# Nanobody substitutions against an Ssb-like OB fold protein

The target is the single-stranded DNA binding protein Ssb-like OB fold domain-containing protein from the TACK group.

Target sequence: MKINELKSGMRRIECQGKIIDIGEVRDVMTKFGETSRVATATLEDESGTIKLSLWNETIDNVKVNDTVKIENGYVTSFREEVQLNSGRYGKLTVIE

Starting nanobody and first reference, numbered sequentially: EVQLVESGGGLVQPGRSLTLSCAASGFTISNLLVTWYRQAPGKQRELVAFIYGGTTFYADSVKGRFTISRDNAKNSIYLQMNSLRPEDTALYYCAAAPYDGDDDYVSNFEWGQGTQVTVSS

Folding the sequences together gives this model.
Amino acid sequence: MKINELKSGMRRIECQGKIIDIGEVRDVMTKFGETSRVATATLEDESGTIKLSLWNETIDNVKVNDTVKIENGYVTSFREEVQLNSGRYGKLTVIE
Amino acid sequence: EVQLVESGGGLVQPGRSLTLSCAASGFTISNLLVTWYRQAPGKQRELVAFIYGGTTFYADSVKGRFTISRDNAKNSIYLQMNSLRPEDTALYYCAAAPYDGDDDYVSNFEWGQGTQVTVSS
């Protein structure tokens, strides 16, 4: 799917794009109380950009200018900002 | 402008009850994952309970004693705490996150300041 087609509530998303920015790493608690790390990246394709959450070791394996593919992703929103997630059950792969 | 405010804490005897409230302002809480956490002195912050839509979850240490609920009209989340024990003594926080209904990974965007619960004779 293209980034401009992504809407809040969509699930089982396949999307590909380039990482153009990675924000600061934050320590957070998962919904079950485990400590995890998250950073907010910006993913870009020819249709636009979307915020993308990077979790744990994925943060260390992804760099600005990498091309990545998200499989089984989902989209959430808060205050009109949409965000793409691979989550614990999706997959993010660096494909160059 | 965006705030979560906890209230309802206090000093109570073991076996008694308290109701904590978490009121949101600057945003609507109804479609968010809202989680109660607690932190006792010298310990790590731990999950107590969360609510999302009609789904609830409780940590094993509070299951059967605590009940989380939502009042969308008041934009608030409640934690009813029954049969309180000294080990429930902690600073209790609420936090809110966007959520898909399934993922374990959530990034809380807002935290309250906490309300103290002390359970002692």

All structures and binding effects here are model predictions, so experiments might show something different.

## Mutant 1: F57K

What happens when lysine replaces this CDR2 phenylalanine?

Result: F57K is predicted to impair binding. F57 rests against target F32, whereas the mutant cannot be placed reliably. A flexible, charged chain is probably a poor partner for that aromatic ring.

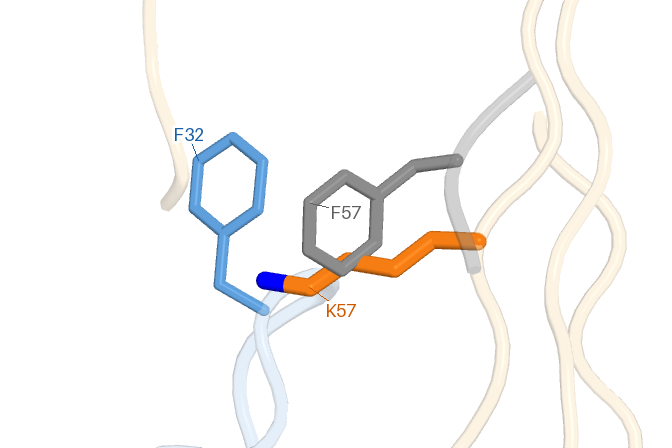
F57K beside target F32, with the old side chain gray, the new one orange and the target blue. Throughout, dashed lines are the polar contacts of just the one model drawn; the text goes by what most predictions agree on, which may be fewer bonds.

## Mutant 2: D100Y

Can tyrosine stand in for aspartate at CDR3 position 100?

Result: D100Y is predicted to impair binding. D100 lies against target Y74. A second ring might seem a natural partner, but the mutant's pose is uncertain, and either added bulk or lost charge could be responsible.

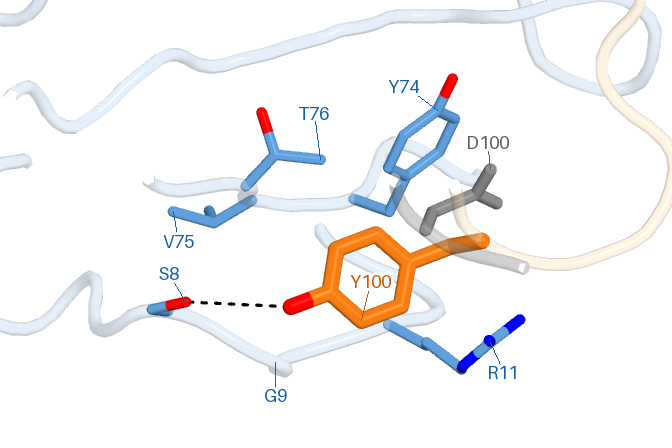
D100Y near target R11, Y74 and T76.

## Mutant 3: D104Y

How does the same exchange fare at CDR3 position 104?

Result: D104Y is predicted to impair binding severely. D104 forms salt bridges with target K31 and R88 and touches F32. No dependable pose emerges with tyrosine, which lacks the charge to pair with those basic residues.

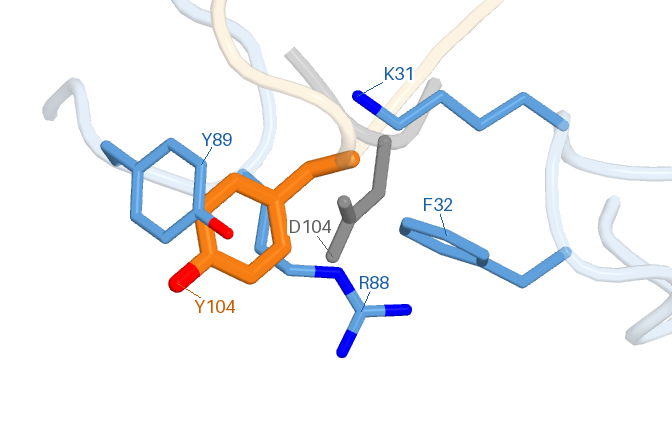
D104Y overlaid on the reference pose, with target K31, F32 and R88.

## Mutant 4: S107E

What follows when this CDR3 serine becomes glutamate?

Result: S107E is predicted to improve binding and joins the reference. S107 sits against target W55. Glutamate keeps that contact, adding a salt bridge to target R26 and hydrogen bonds to S53 and N85. Its reach and charge appear to suit this polar patch.

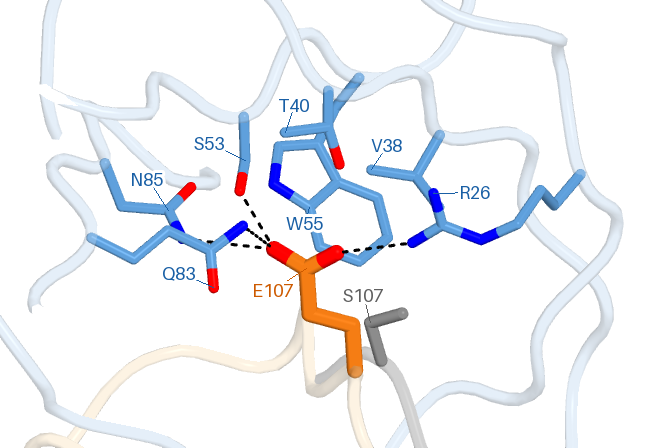
S107E among target R26, S53, W55 and N85.

## Mutant 5: P98Y and D104Y

What do two new tyrosines do in CDR3?

Result: Together they are predicted to impair binding greatly. In the reference, P98 contacts target T76, S77 and F78, while D104 pairs with target K31 and R88. The mutant has no clear placement, and since D104Y is harmful alone, the effect of P98Y is unknown.

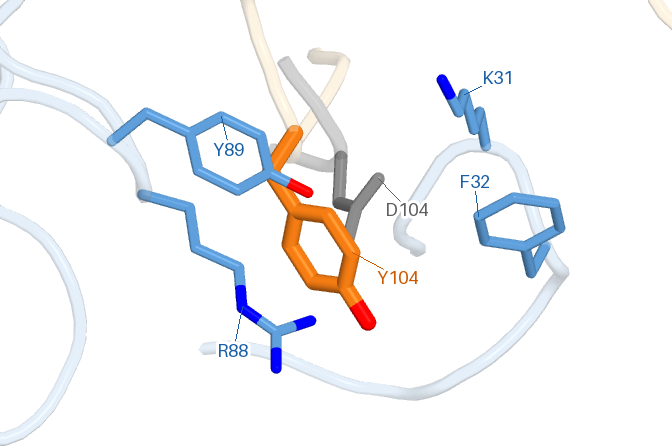
D104Y superimposed on the reference pose, near target K31, R88 and Y89.

## Mutant 6: F57Y

Does adding a hydroxyl to this CDR2 ring matter?

Result: F57Y leaves predicted binding about the same, and the reference keeps F57. Both rings lie against target F32, suggesting that aromatic packing is what counts.

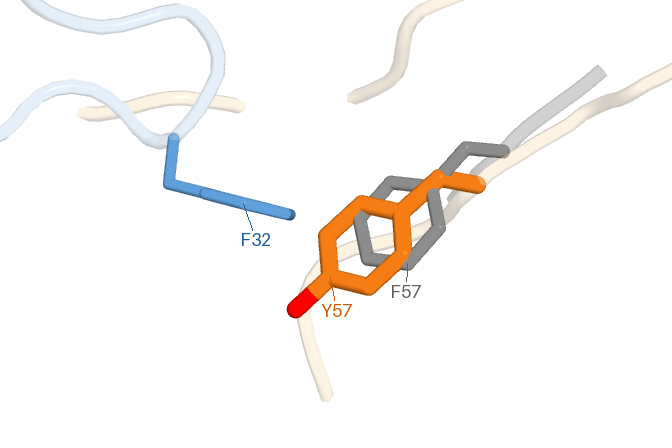
F57Y beside target F32.

## Mutant 7: F50R and E110A

How does arginine in CDR2 combine with alanine in CDR3?

Result: The pair is predicted to impair binding severely. F50 leans on target K31 and F32, and E110 touches target F78 and forms a salt bridge with R79. The mutant's pose is unresolved. Repulsion from target K31 or loss of the bridge could each contribute.

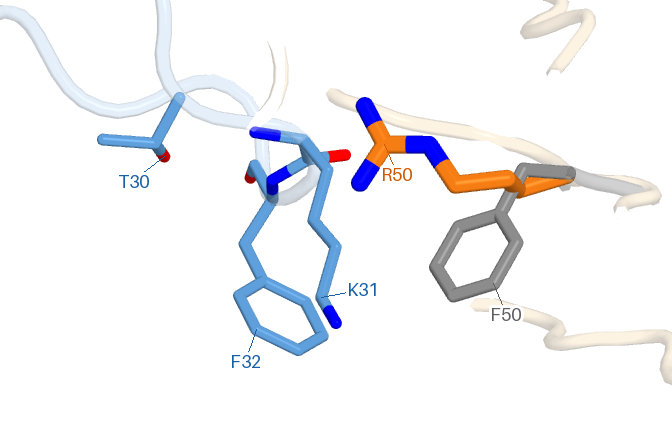
F50R overlaid on the reference pose, with target T30, K31 and F32.

## Mutant 8: F50V and D103N

What if position 50 shrinks while CDR3 position 103 turns neutral?

Result: These substitutions are predicted to impair binding greatly. D103 nestles against target Y74 and G87, hydrogen bonding to Y74 and the R88 backbone. Asparagine may disturb these bonds, and valine may fall short of target K31 and F32. No reliable pose emerges, and the effects cannot be separated.

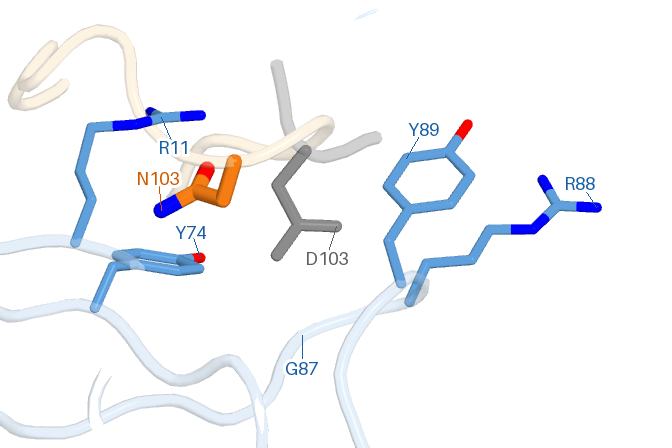
D103N laid onto the reference pose, with target Y74, G87 and R88.

## Mutant 9: F57Y and D104Y

What comes of placing tyrosine at both 57 and 104?

Result: Predicted binding is heavily impaired. The model cannot say whether the contacts with target K31, F32 and R88 survive. F57Y alone is neutral, which points to D104Y.

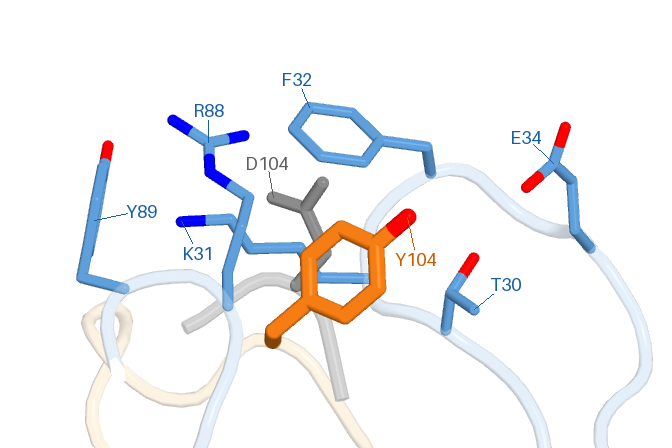
D104Y near target K31, F32, E34 and R88.

## Mutant 10: D104Y

Does D104Y alone behave differently with E107 in the binder?

Result: It is again predicted to impair binding severely, leaving the pose uncertain. Here D104 supplements its salt bridges with hydrogen bonds to target Y89 and the K31 backbone. Binder E107 apparently cannot compensate for its removal.

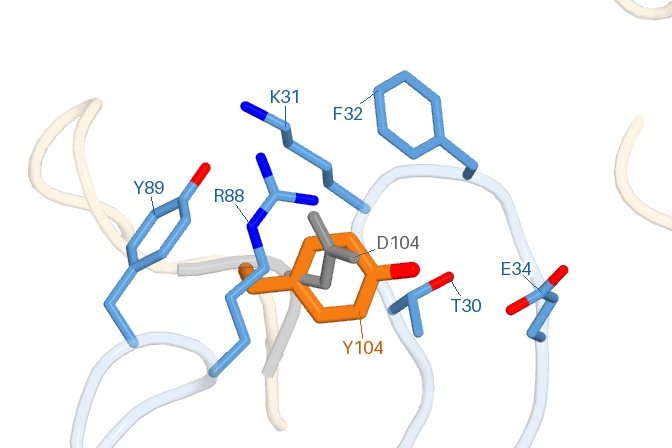
D104Y with target K31, R88 and Y89.

## Mutant 11: G101N and F109L

How do asparagine and leucine fare at these CDR3 positions?

Result: The pair is predicted to improve binding, and both enter the reference. G101 has no consistent contact, whereas N101 meets target Y74. F109 only grazes target M29, whereas L109 makes hydrophobic contact with target F78. Either could drive the gain. Nearby, binder D102 gains a salt bridge to target K31, while binder D104 loses hydrogen bonds.

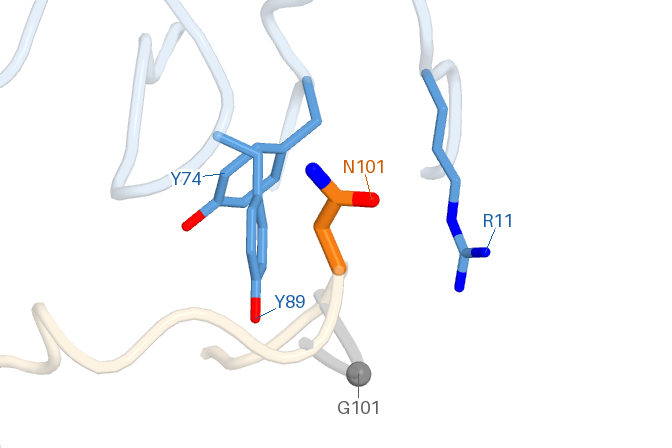
G101N near target R11, Y74 and Y89.

## Mutant 12: F57Y

What does F57Y do in the updated reference?

Result: Predicted binding is essentially unchanged, so F57 stays. Either ring again contacts target F32, and the hydroxyl finds no partner on the target.

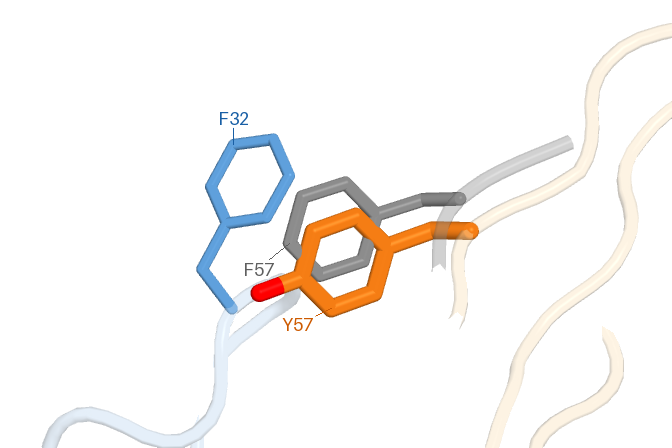
F57Y next to target F32.

## Mutant 13: F50Y

What about a hydroxyl on the CDR2 ring at position 50?

Result: F50Y is predicted to impair binding sharply. Tyrosine keeps the contact with target K31 but loses F32, and binder D102 loses its bridge to target K31. The hydroxyl may fit poorly, though the contacts do not fully explain so large an effect.

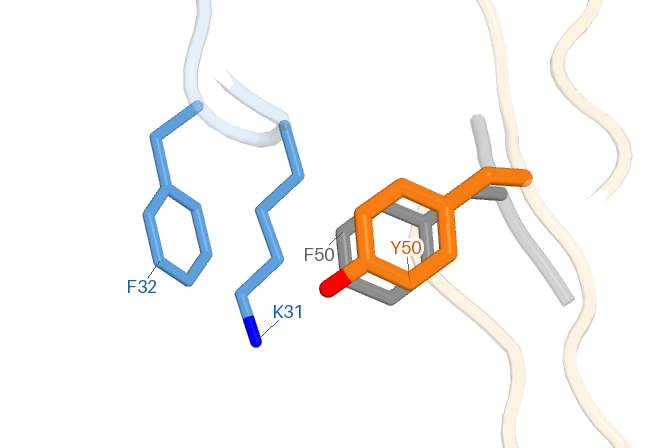
F50Y beside target K31 and F32.

## Mutant 14: V106T

Can similarly shaped threonine replace this CDR3 valine?

Result: V106T is predicted to impair binding greatly. V106 only brushes target V28 through K31 and W55. Threonine hydrogen bonds to the target K31 backbone, but binder Y99 loses its contacts with that lysine. The new bond may not repay the cost of burying a hydroxyl.

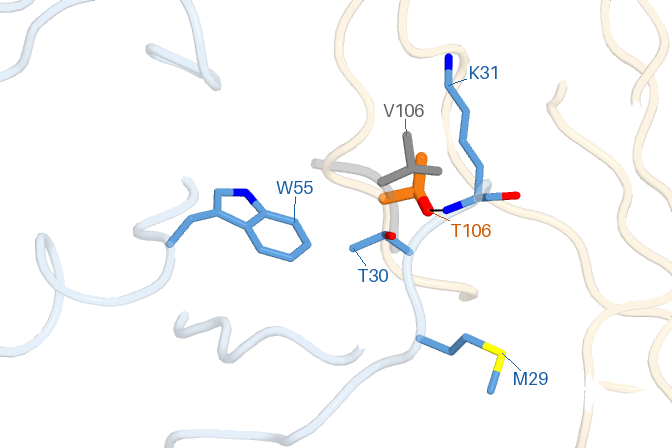
V106T among target M29, T30, K31 and W55.

## Mutant 15: F50W

How does a larger ring system fare at position 50?

Result: F50W is predicted to improve binding and is carried forward. Like tyrosine, tryptophan keeps the contact with target K31 and gives up F32, but it also hydrogen bonds to the K31 backbone. That bond, presumably from the indole NH, may distinguish the two. Binder D104 also regains its backbone bond to target K31.

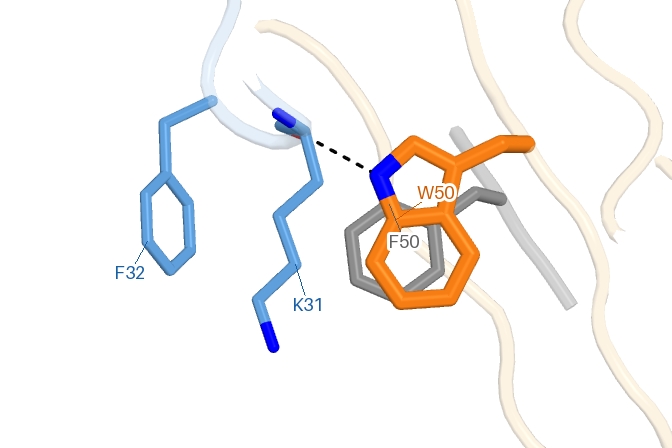
F50W beside target K31 and F32.

## Mutant 16: V106Q

What does the longer glutamine do at position 106?

Result: V106Q is predicted to impair binding severely. Valine rests against target K31. Glutamine adds hydrogen bonds to the target backbone at M29 and K31, but binder D104 loses its backbone bond and binder E107 leaves target W55. As with threonine, a polar group seems to unsettle its neighbors.

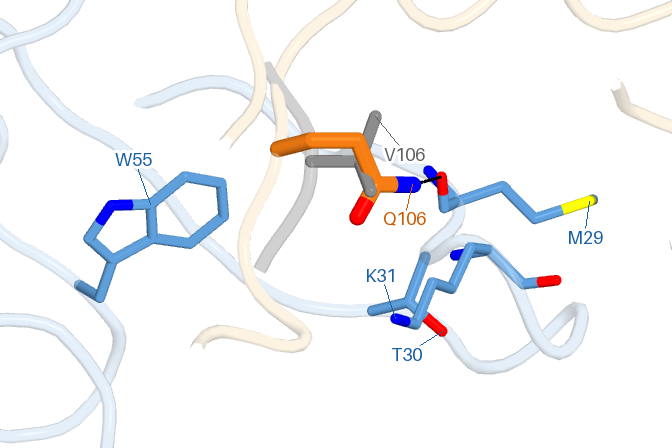
V106Q among target M29, T30, K31 and W55.

## Mutant 17: N101W

What happens with tryptophan at CDR3 position 101?

Result: N101W is predicted to impair binding. Packing against target Y74 gives way to a hydrogen bond from the binder backbone to target K31. The bulky ring may force the loop to rearrange.

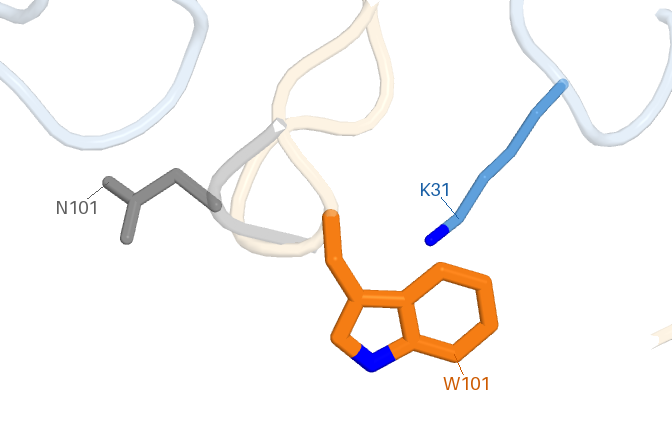
N101W near target K31, with the reference binder laid onto the new pose.

## Mutant 18: E107Y

Can an aromatic side chain serve at position 107?

Result: E107Y is predicted to impair binding greatly. E107 forms a salt bridge with target R26, hydrogen bonds to T40 and S53, and touches V38 and W55. The mutant lacks a trustworthy pose. Like serine, tyrosine cannot supply the charge, and its bulk may add a penalty.

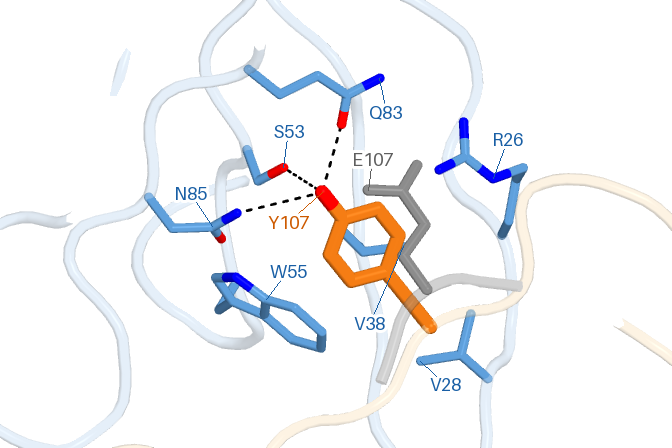
E107Y among target R26, V38, S53 and W55.

## Mutant 19: D103H and D104Y

What if rings replace both neighboring CDR3 aspartates?

Result: Predicted binding is severely impaired. H103 still touches target Y74 but lacks the hydrogen bonds of D103. Y104 contacts target T30, F32 and R88 and hydrogen bonds to E34, yet forfeits the R88 salt bridge. The new packing seems a poor trade, although the share due to D103H is unknown.

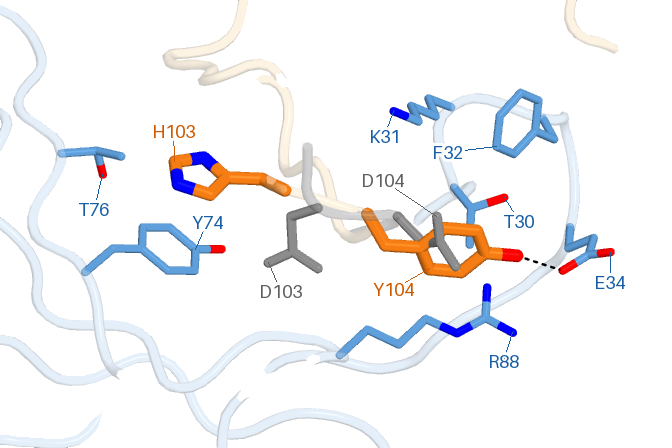
D103H and D104Y with target F32, E34, Y74 and R88.

## The final design and what the target favors

The best design carries F50W, G101N, S107E and F109L. It is predicted to bind far better than the start, with a confidently modelled interface.

Final sequence: EVQLVESGGGLVQPGRSLTLSCAASGFTISNLLVTWYRQAPGKQRELVAWIYGGTTFYADSVKGRFTISRDNAKNSIYLQMNSLRPEDTALYYCAAAPYDNDDDYVENLEWGQGTQVTVSS

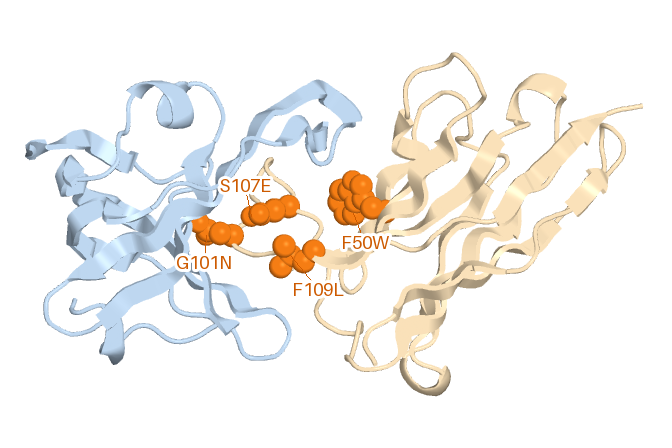
The final complex, with the target pale blue, the binder pale orange and the substituted side chains as orange spheres.

The predictions favor an acidic CDR3 facing the target's basic residues. Binder D100 pairs with target R11, binder D102 with target K31 and R88, binder D104 with target R88, and binder E107 with target R26. Single substitutions support the acids at 100, 104 and 107, while D103 is tested only in combination.

Around target K31 and F32, the favored binder residues are tryptophan at 50, phenylalanine or tyrosine at 57, and small, nonpolar valine at 106. Binder N101 and L109, favored as a pair, add packing against target Y74 and F78.

The predictions argue against tyrosine at binder positions 50, 100, 104 and 107, lysine at 57, and tryptophan at 101. They also disfavor threonine and glutamine at 106, where new hydrogen bonds come with lost contacts nearby.